Nanobody swaps against an anti-anti-sigma regulatory factor

A serine at the start of a helix marks the site on this target, an anti-anti-sigma regulatory factor. Beside it lies a largely nonpolar surface.

Target: MATADFKHLEVSMVKEVAVVEIVSKDLRGPDLALELGAELTTVAGQEWAKQLLLNFRHVRFLSSTGFAVLAKLLNDAKATGQEVKLCELDPDVRIGADIIGLSKYVDIHDHESAALKAFKD

Starting nanobody: QVQLVESGGGLVQAGGSLRLSCAASGITGVILFMGWYRQAPGKERELVAGIDGFDGDTYYADSVKGRFTISRDNAKNTVYLQMNSLKPEDTAVYYCAALIFPGLDYEYWGQGTQVTVSS

The two are predicted to dock like this:
Amino acid sequence: MATADFKHLEVSMVKEVAVVEIVSKDLRGPDLALELGAELTTVAGQEWAKQLLLNFRHVRFLSSTGFAVLAKLLNDAKATGQEVKLCELDPDVRIGADIIGLSKYVDIHDHESAALKAFKD
Amino acid sequence: QVQLVESGGGLVQAGGSLRLSCAASGITGVILFMGWYRQAPGKERELVAGIDGFDGDTYYADSVKGRFTISRDNAKNTVYLQMNSLKPEDTAVYYCAALIFPGLDYEYWGQGTQVTVSS
């Protein structure tokens, strides 16, 4: 797997799952959302990224435009059959996800290990 | 269907003011972001000002800070752009934009309104 010079992401493989760690703590405003979205689009376009796990352990704040980026990722993934899950959301970030109804759209797990086991073989 | 309708554009002399309005209708989801973009001839579309749907934080392009003010009337799903101290460089088509989840297109755009600032 080729390592990219991402600003907001670190990507690794655990078996067939691309684990995408979002390393930015505060994702505020449309400029940061655009940067995050471009990086996620790059990862989601890779042949090895059929199963994506987004890990939010470092994210303390995600603005509504950041959630819009996630919503677009999930919508695109549904169209191509790509499997996406989220894990380790800060309680405040989880509240935002619940408010917009995102949690009805995607599996959200408390721990990365549980999320990894939930992907289809 | 979601519709964004802009109004308030026109021709104005440098130093003058305009107030743009954008009314959103047909919304069946949550508005995550509303704002104004502009595109001058031969240039890329750029964000001018925006409002976050959660906390109401406002964002401005450096070129308009101190001169433009964005505001929102949540009860009417309407955003306004008060444009003061207008310069010829502000001449562009101004587009209202919204990010709405869930939705078919998710990103929604108005038709645009021309703002022309004469020197």

Every structure and outcome here is computed, with no measured affinity behind it. Numbering is sequential along each chain, not by an antibody scheme. Each candidate adds swaps to the baseline, the best binder so far, and replaces it only by doing better.

1. Q: With F101R, is the binder predicted to become less sticky toward the target? A: Yes, less sticky. Binder F101, in CDR3, rests against target A71, I100, L102 and Y105. With arginine, no reliable complex emerges, probably because a charge suits this greasy patch poorly.

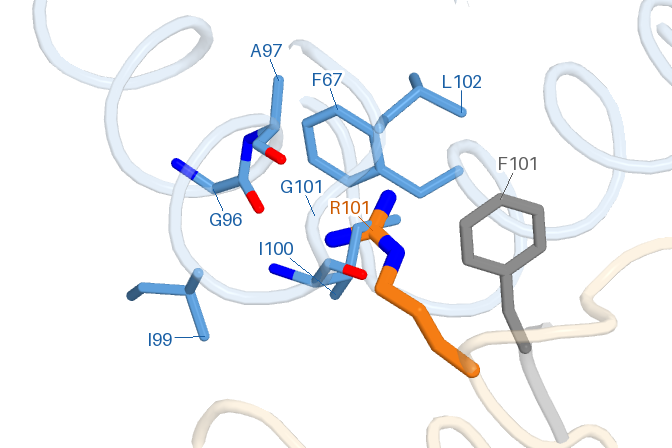
F101R laid onto the earlier pose, with the old side chain gray, the new one orange and target residues, including I100 and L102, blue. Dashes in these pictures mark polar contacts in a single prediction; a bond that most other predictions lack is treated as absent in the text.

2. Q: How does D52E affect the modelled bound state? A: It is stabilised. In CDR2, the binder's aspartate hydrogen-bonds only to target S64. Glutamate bonds to S64, T65 and the G29 backbone, so its extra reach plausibly outweighs the lost packing of binder L32 on target I100 and binder F33 on target T65. This becomes the baseline.

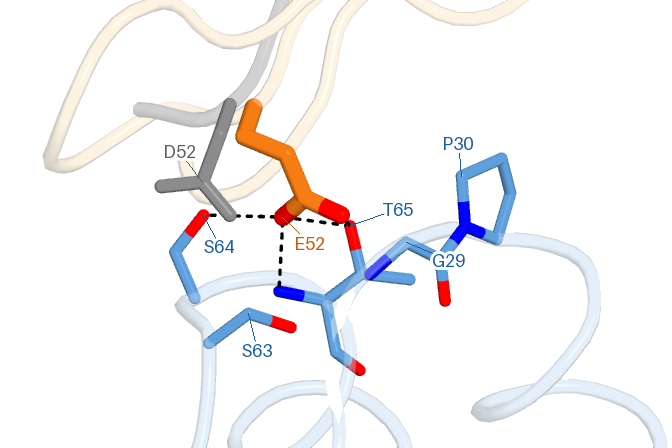
D52E beside target G29, S64 and T65.

3. Q: If L32W/E52I/F54D/Y106R were made, would predicted binding suffer? A: Yes, severely, and no dependable pose remains. Isoleucine cannot supply binder E52's side-chain hydrogen bonds, and aspartate puts charge where binder F54 met target F67 and I100. Binder L32 and Y106, both against target A68, change too, so no single swap can be blamed.

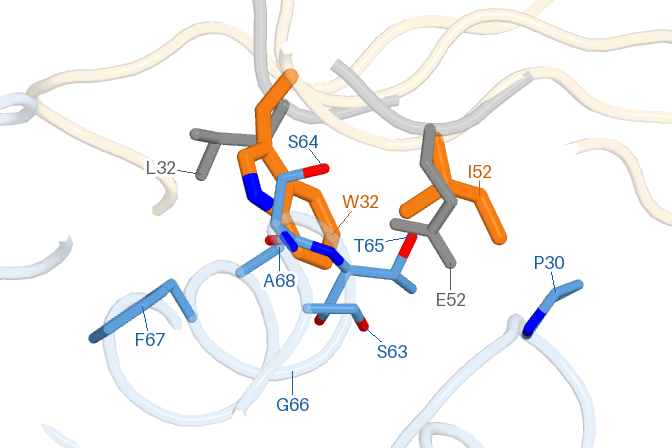
L32W/E52I laid onto the earlier pose, near target S64, T65 and A68.

4. Q: Say we put F101L into the binder. Predicted gain, loss or no real change? A: Loss. Leucine keeps the position nonpolar, yet the placement becomes uncertain. The patch formed by target A71, I100, L102 and Y105 seems to need phenylalanine's size or flat shape as well.

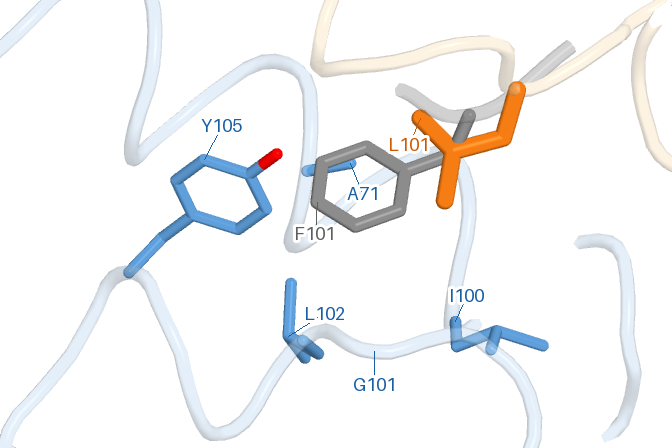
F101L near target A71, I100, L102 and Y105.

5. Q: True or false: with L99Q, the binder is expected to bind less well than the baseline. A: False; it does far better. This CDR3 residue touches target A68 before and after, while binder F33 regains target T65. So small a change in contacts does not explain so large a gain. Q99 joins the baseline.

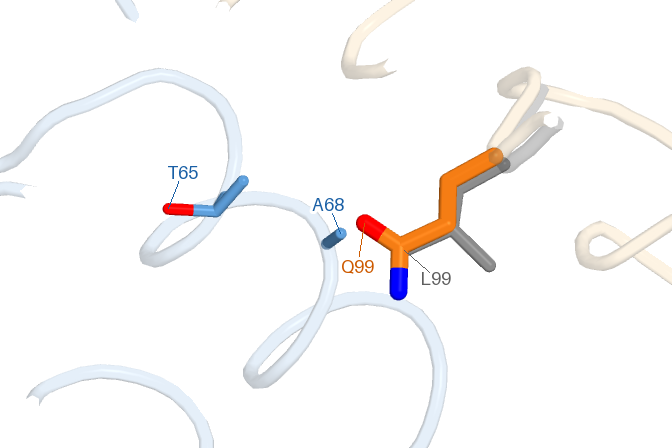
L99Q beside target T65 and A68.

6. Q: Does P102G/L104R make the modelled association less stable? A: Yes, much less. In CDR3, glycine loses binder P102's contact with target Y105, and binder position 104 has no lasting contact either way. Binder L32 gains target F67. These shifts leave the size of the loss unexplained.

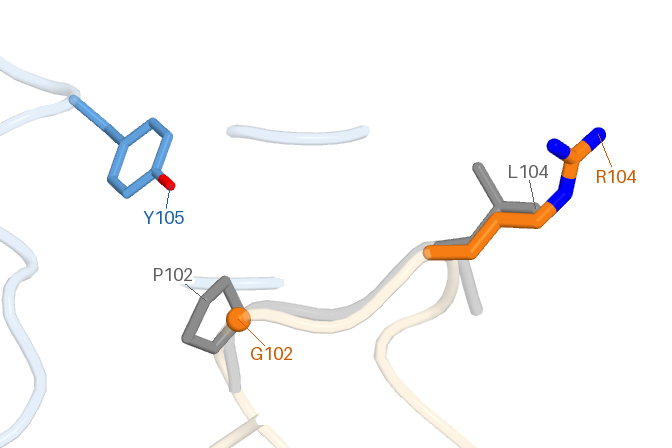
P102G/L104R with target Y105.

7. Q: With D105L, is the binder predicted to grow less sticky? A: Yes, far less. The CDR3 aspartate has no regular partner, and leucine only grazes target N75. Binder L32 recovers target I100, but binder Y59 loses its hydrogen bond and packing with target G29, which may contribute to the drop.

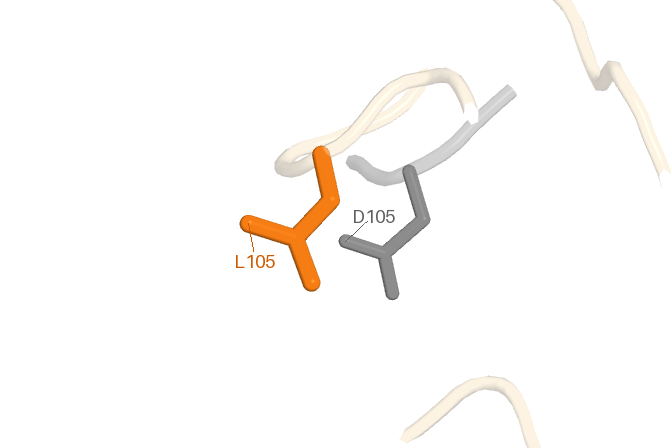
D105L, with no target residue close enough to draw.

8. Q: What does V30I/F54L/L104R/D105L do to the computed bound state? A: It stabilises it. Binder L105 now lies against target A68, A71 and K72 and makes a backbone hydrogen bond to N75, which binder R104 also touches. Binder I30 and L54 keep nonpolar contact with target I100, while binder Q99, P102 and Y106 give up contacts. CDR3 appears to have resettled along the helix. D105L alone fared badly, so its setting evidently matters. All four swaps enter the baseline.

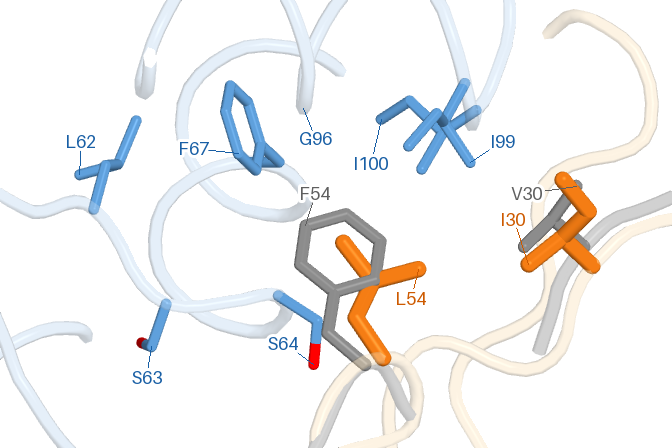
F54L/V30I near target S64, F67 and I100.

9. Q: Would I30V/L54R/Y59K/F101Y hurt predicted binding? A: Yes, greatly, leaving no trustworthy pose. Binder positions 30, 54 and 101 all contact target I100, and binder Y59 covers target P30 and D31. Added charge or a hydroxyl may disrupt these mostly nonpolar contacts, but the effects cannot be separated.

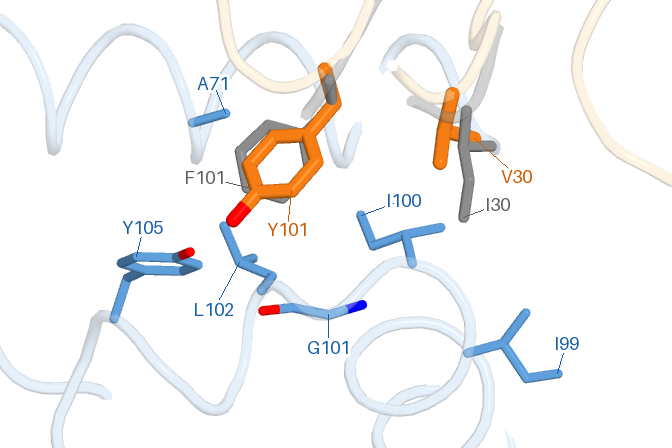
F101Y/I30V laid onto the earlier pose, near target A71, I100 and Y105.

10. Q: Suppose the binder carries L105I. Computed gain, loss or no real change? A: A large loss. Isoleucine keeps none of leucine's hold on target A68, A71, K72 and N75. Binder Q99, P102 and Y106 recover their earlier contacts, and binder F101 leaves target I100. Branching next to the backbone may prevent the loop arrangement that leucine allows in this baseline.

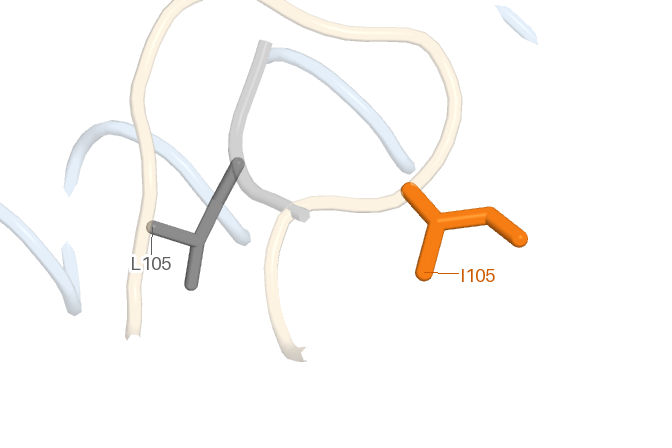
L105I, with the old binder laid onto the new pose and no target residue near enough to draw.

11. Q: True or false: L32N/Y59E lowers predicted binding. A: True, sharply, and the pose is no longer reliable. Binder L32, in CDR1, nestles against target S64, A68 and I100, while binder Y59 covers target P30. Both swaps trade nonpolar surface for polar groups, and either could be responsible.

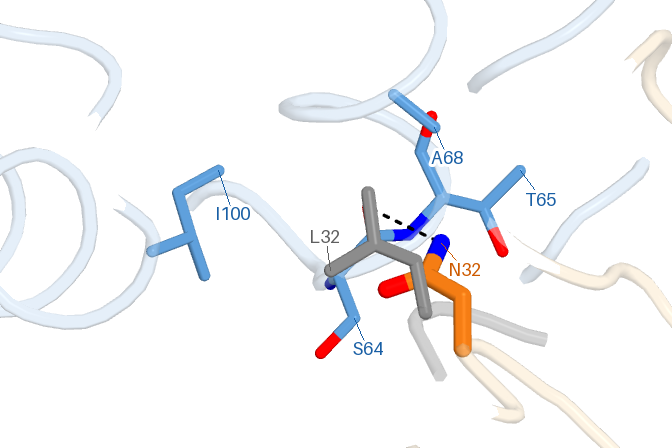
L32N near target S64, A68 and I100.

12. Q: Is the association modelled as less stable with F33V/G53F/G103A/L105S? A: Yes, much less. Binder V33 loses target P30, F53 lacks glycine's backbone bond to target S64, A103 only brushes target N75, and S105 lets go of the helix. Binder E52 also loses its bonds to target G29 and S64. The damage is too widespread to assign to one swap.

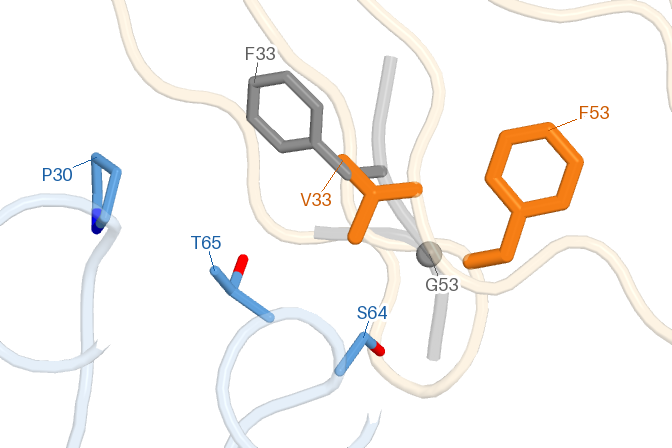
F33V/G53F near target P30, S64 and T65.

13. Q: Does M34T leave the binder less sticky in the prediction? A: No, about equally sticky. Neither side chain at this CDR1 position engages the target steadily, which probably explains the tolerance, although binder L54 slips off target F67. The baseline keeps methionine.

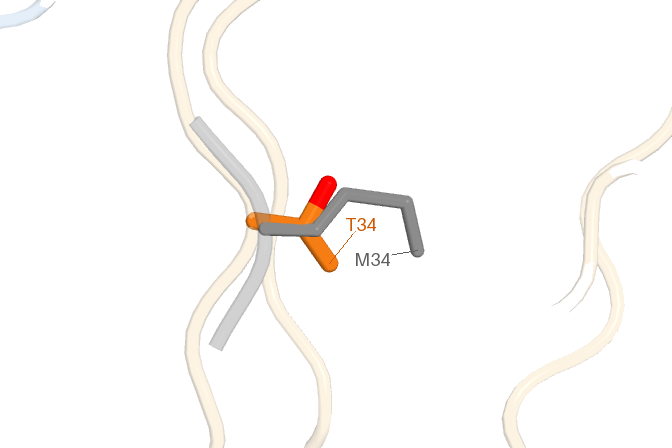
M34T, with no target residue close enough to draw.

14. Q: How is L54G/D55E expected to affect the bound state? A: It is strongly destabilised, with no credible pose. Glycine removes the binder side chain lying on target S64, F67 and I100, whereas binder D55 only skims target F61. Lost packing is the likelier cause, though neither swap is tested alone.

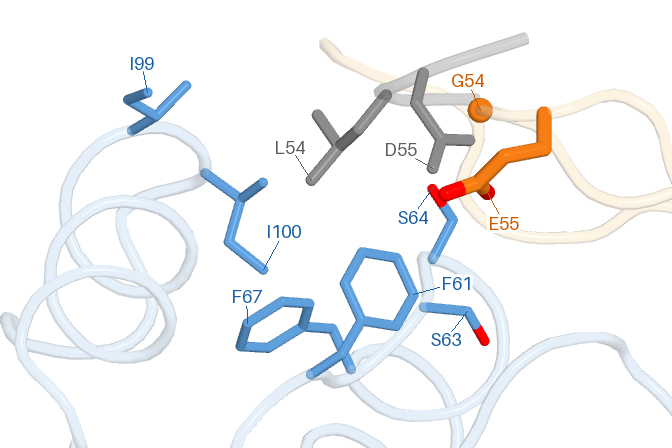
L54G/D55E near target F61, F67 and I100.

15. Q: If Y59Q were made, would computed binding suffer? A: Yes, heavily, and the binder finds no dependable placement. Its CDR2 tyrosine lies on target P30 and D31. Aromatic rings stack well on proline, which may explain why glutamine falls short, as do the candidates carrying lysine or glutamate here.

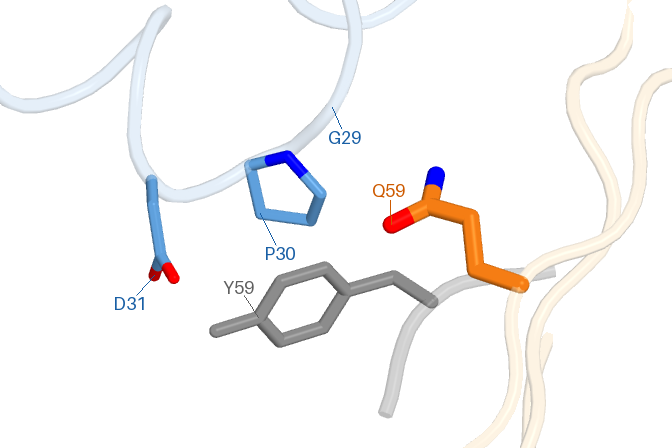
Y59Q beside target G29, P30 and D31.

16. Q: Say we build in P102G/Y106N. Predicted gain, loss or no real change? A: Gain. Binder P102 only grazes target Y105, binder Y106 has no lasting contact, and neither replacement holds the target, so contacts do not explain the result. P102G also appears in candidate 6, which loses, suggesting that context matters. Both swaps are kept.

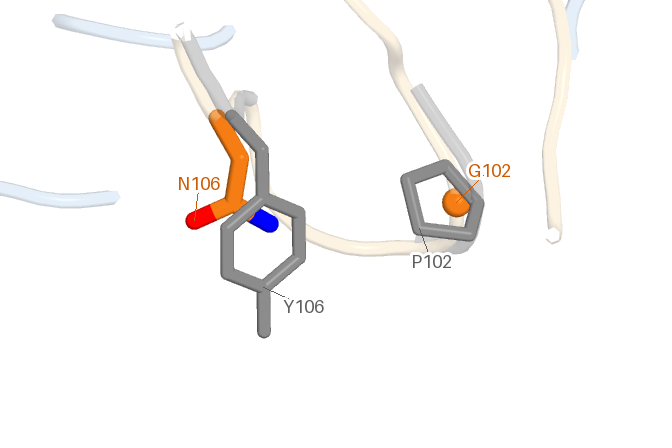
P102G/Y106N, with no target residue close enough to draw.

Candidate 16 is the overall best. It carries V30I/D52E/F54L/L99Q/P102G/L104R/D105L/Y106N, has a confidently modelled interface and is predicted to bind far better than the starting nanobody.

Final binder: QVQLVESGGGLVQAGGSLRLSCAASGITGIILFMGWYRQAPGKERELVAGIEGLDGDTYYADSVKGRFTISRDNAKNTVYLQMNSLKPEDTAVYYCAAQIFGGRLNEYWGQGTQVTVSS

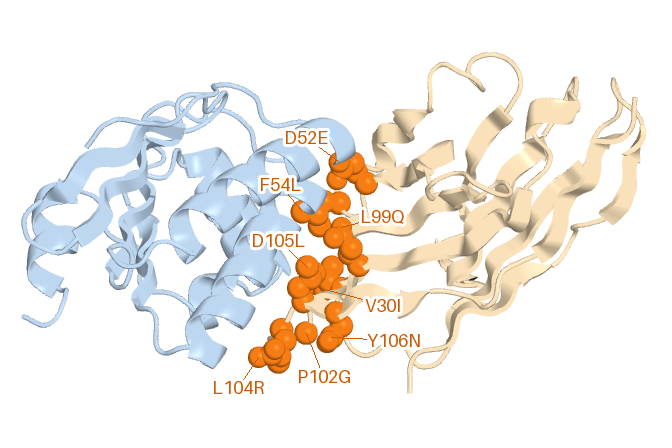
The final complex, with the target pale blue, the binder pale orange and side chains that differ from the start as orange spheres.

The predictions favor a polar anchor flanked by nonpolar packing. The anchor is binder E52, which hydrogen-bonds to target G29, S63, S64 and T65, supported by backbone bonds from binder L32 and G53 to target S64. Binder I30, L32, L54 and F101 surround target I100 with hydrophobic side chains, and binder F33, L47 and Y59 cover target P30. In CDR3, glutamine is preferred to leucine at binder position 99, and binder L105 grips the helix from target A68 to N75, though it helps only in combination with other swaps.

The predictions argue against arginine or leucine at binder position 101, a polar non-aromatic residue at 59, and isoleucine at 105. Less certainly, since the evidence comes from combined swaps, they discourage charge or glycine at 54 and a polar residue at 32.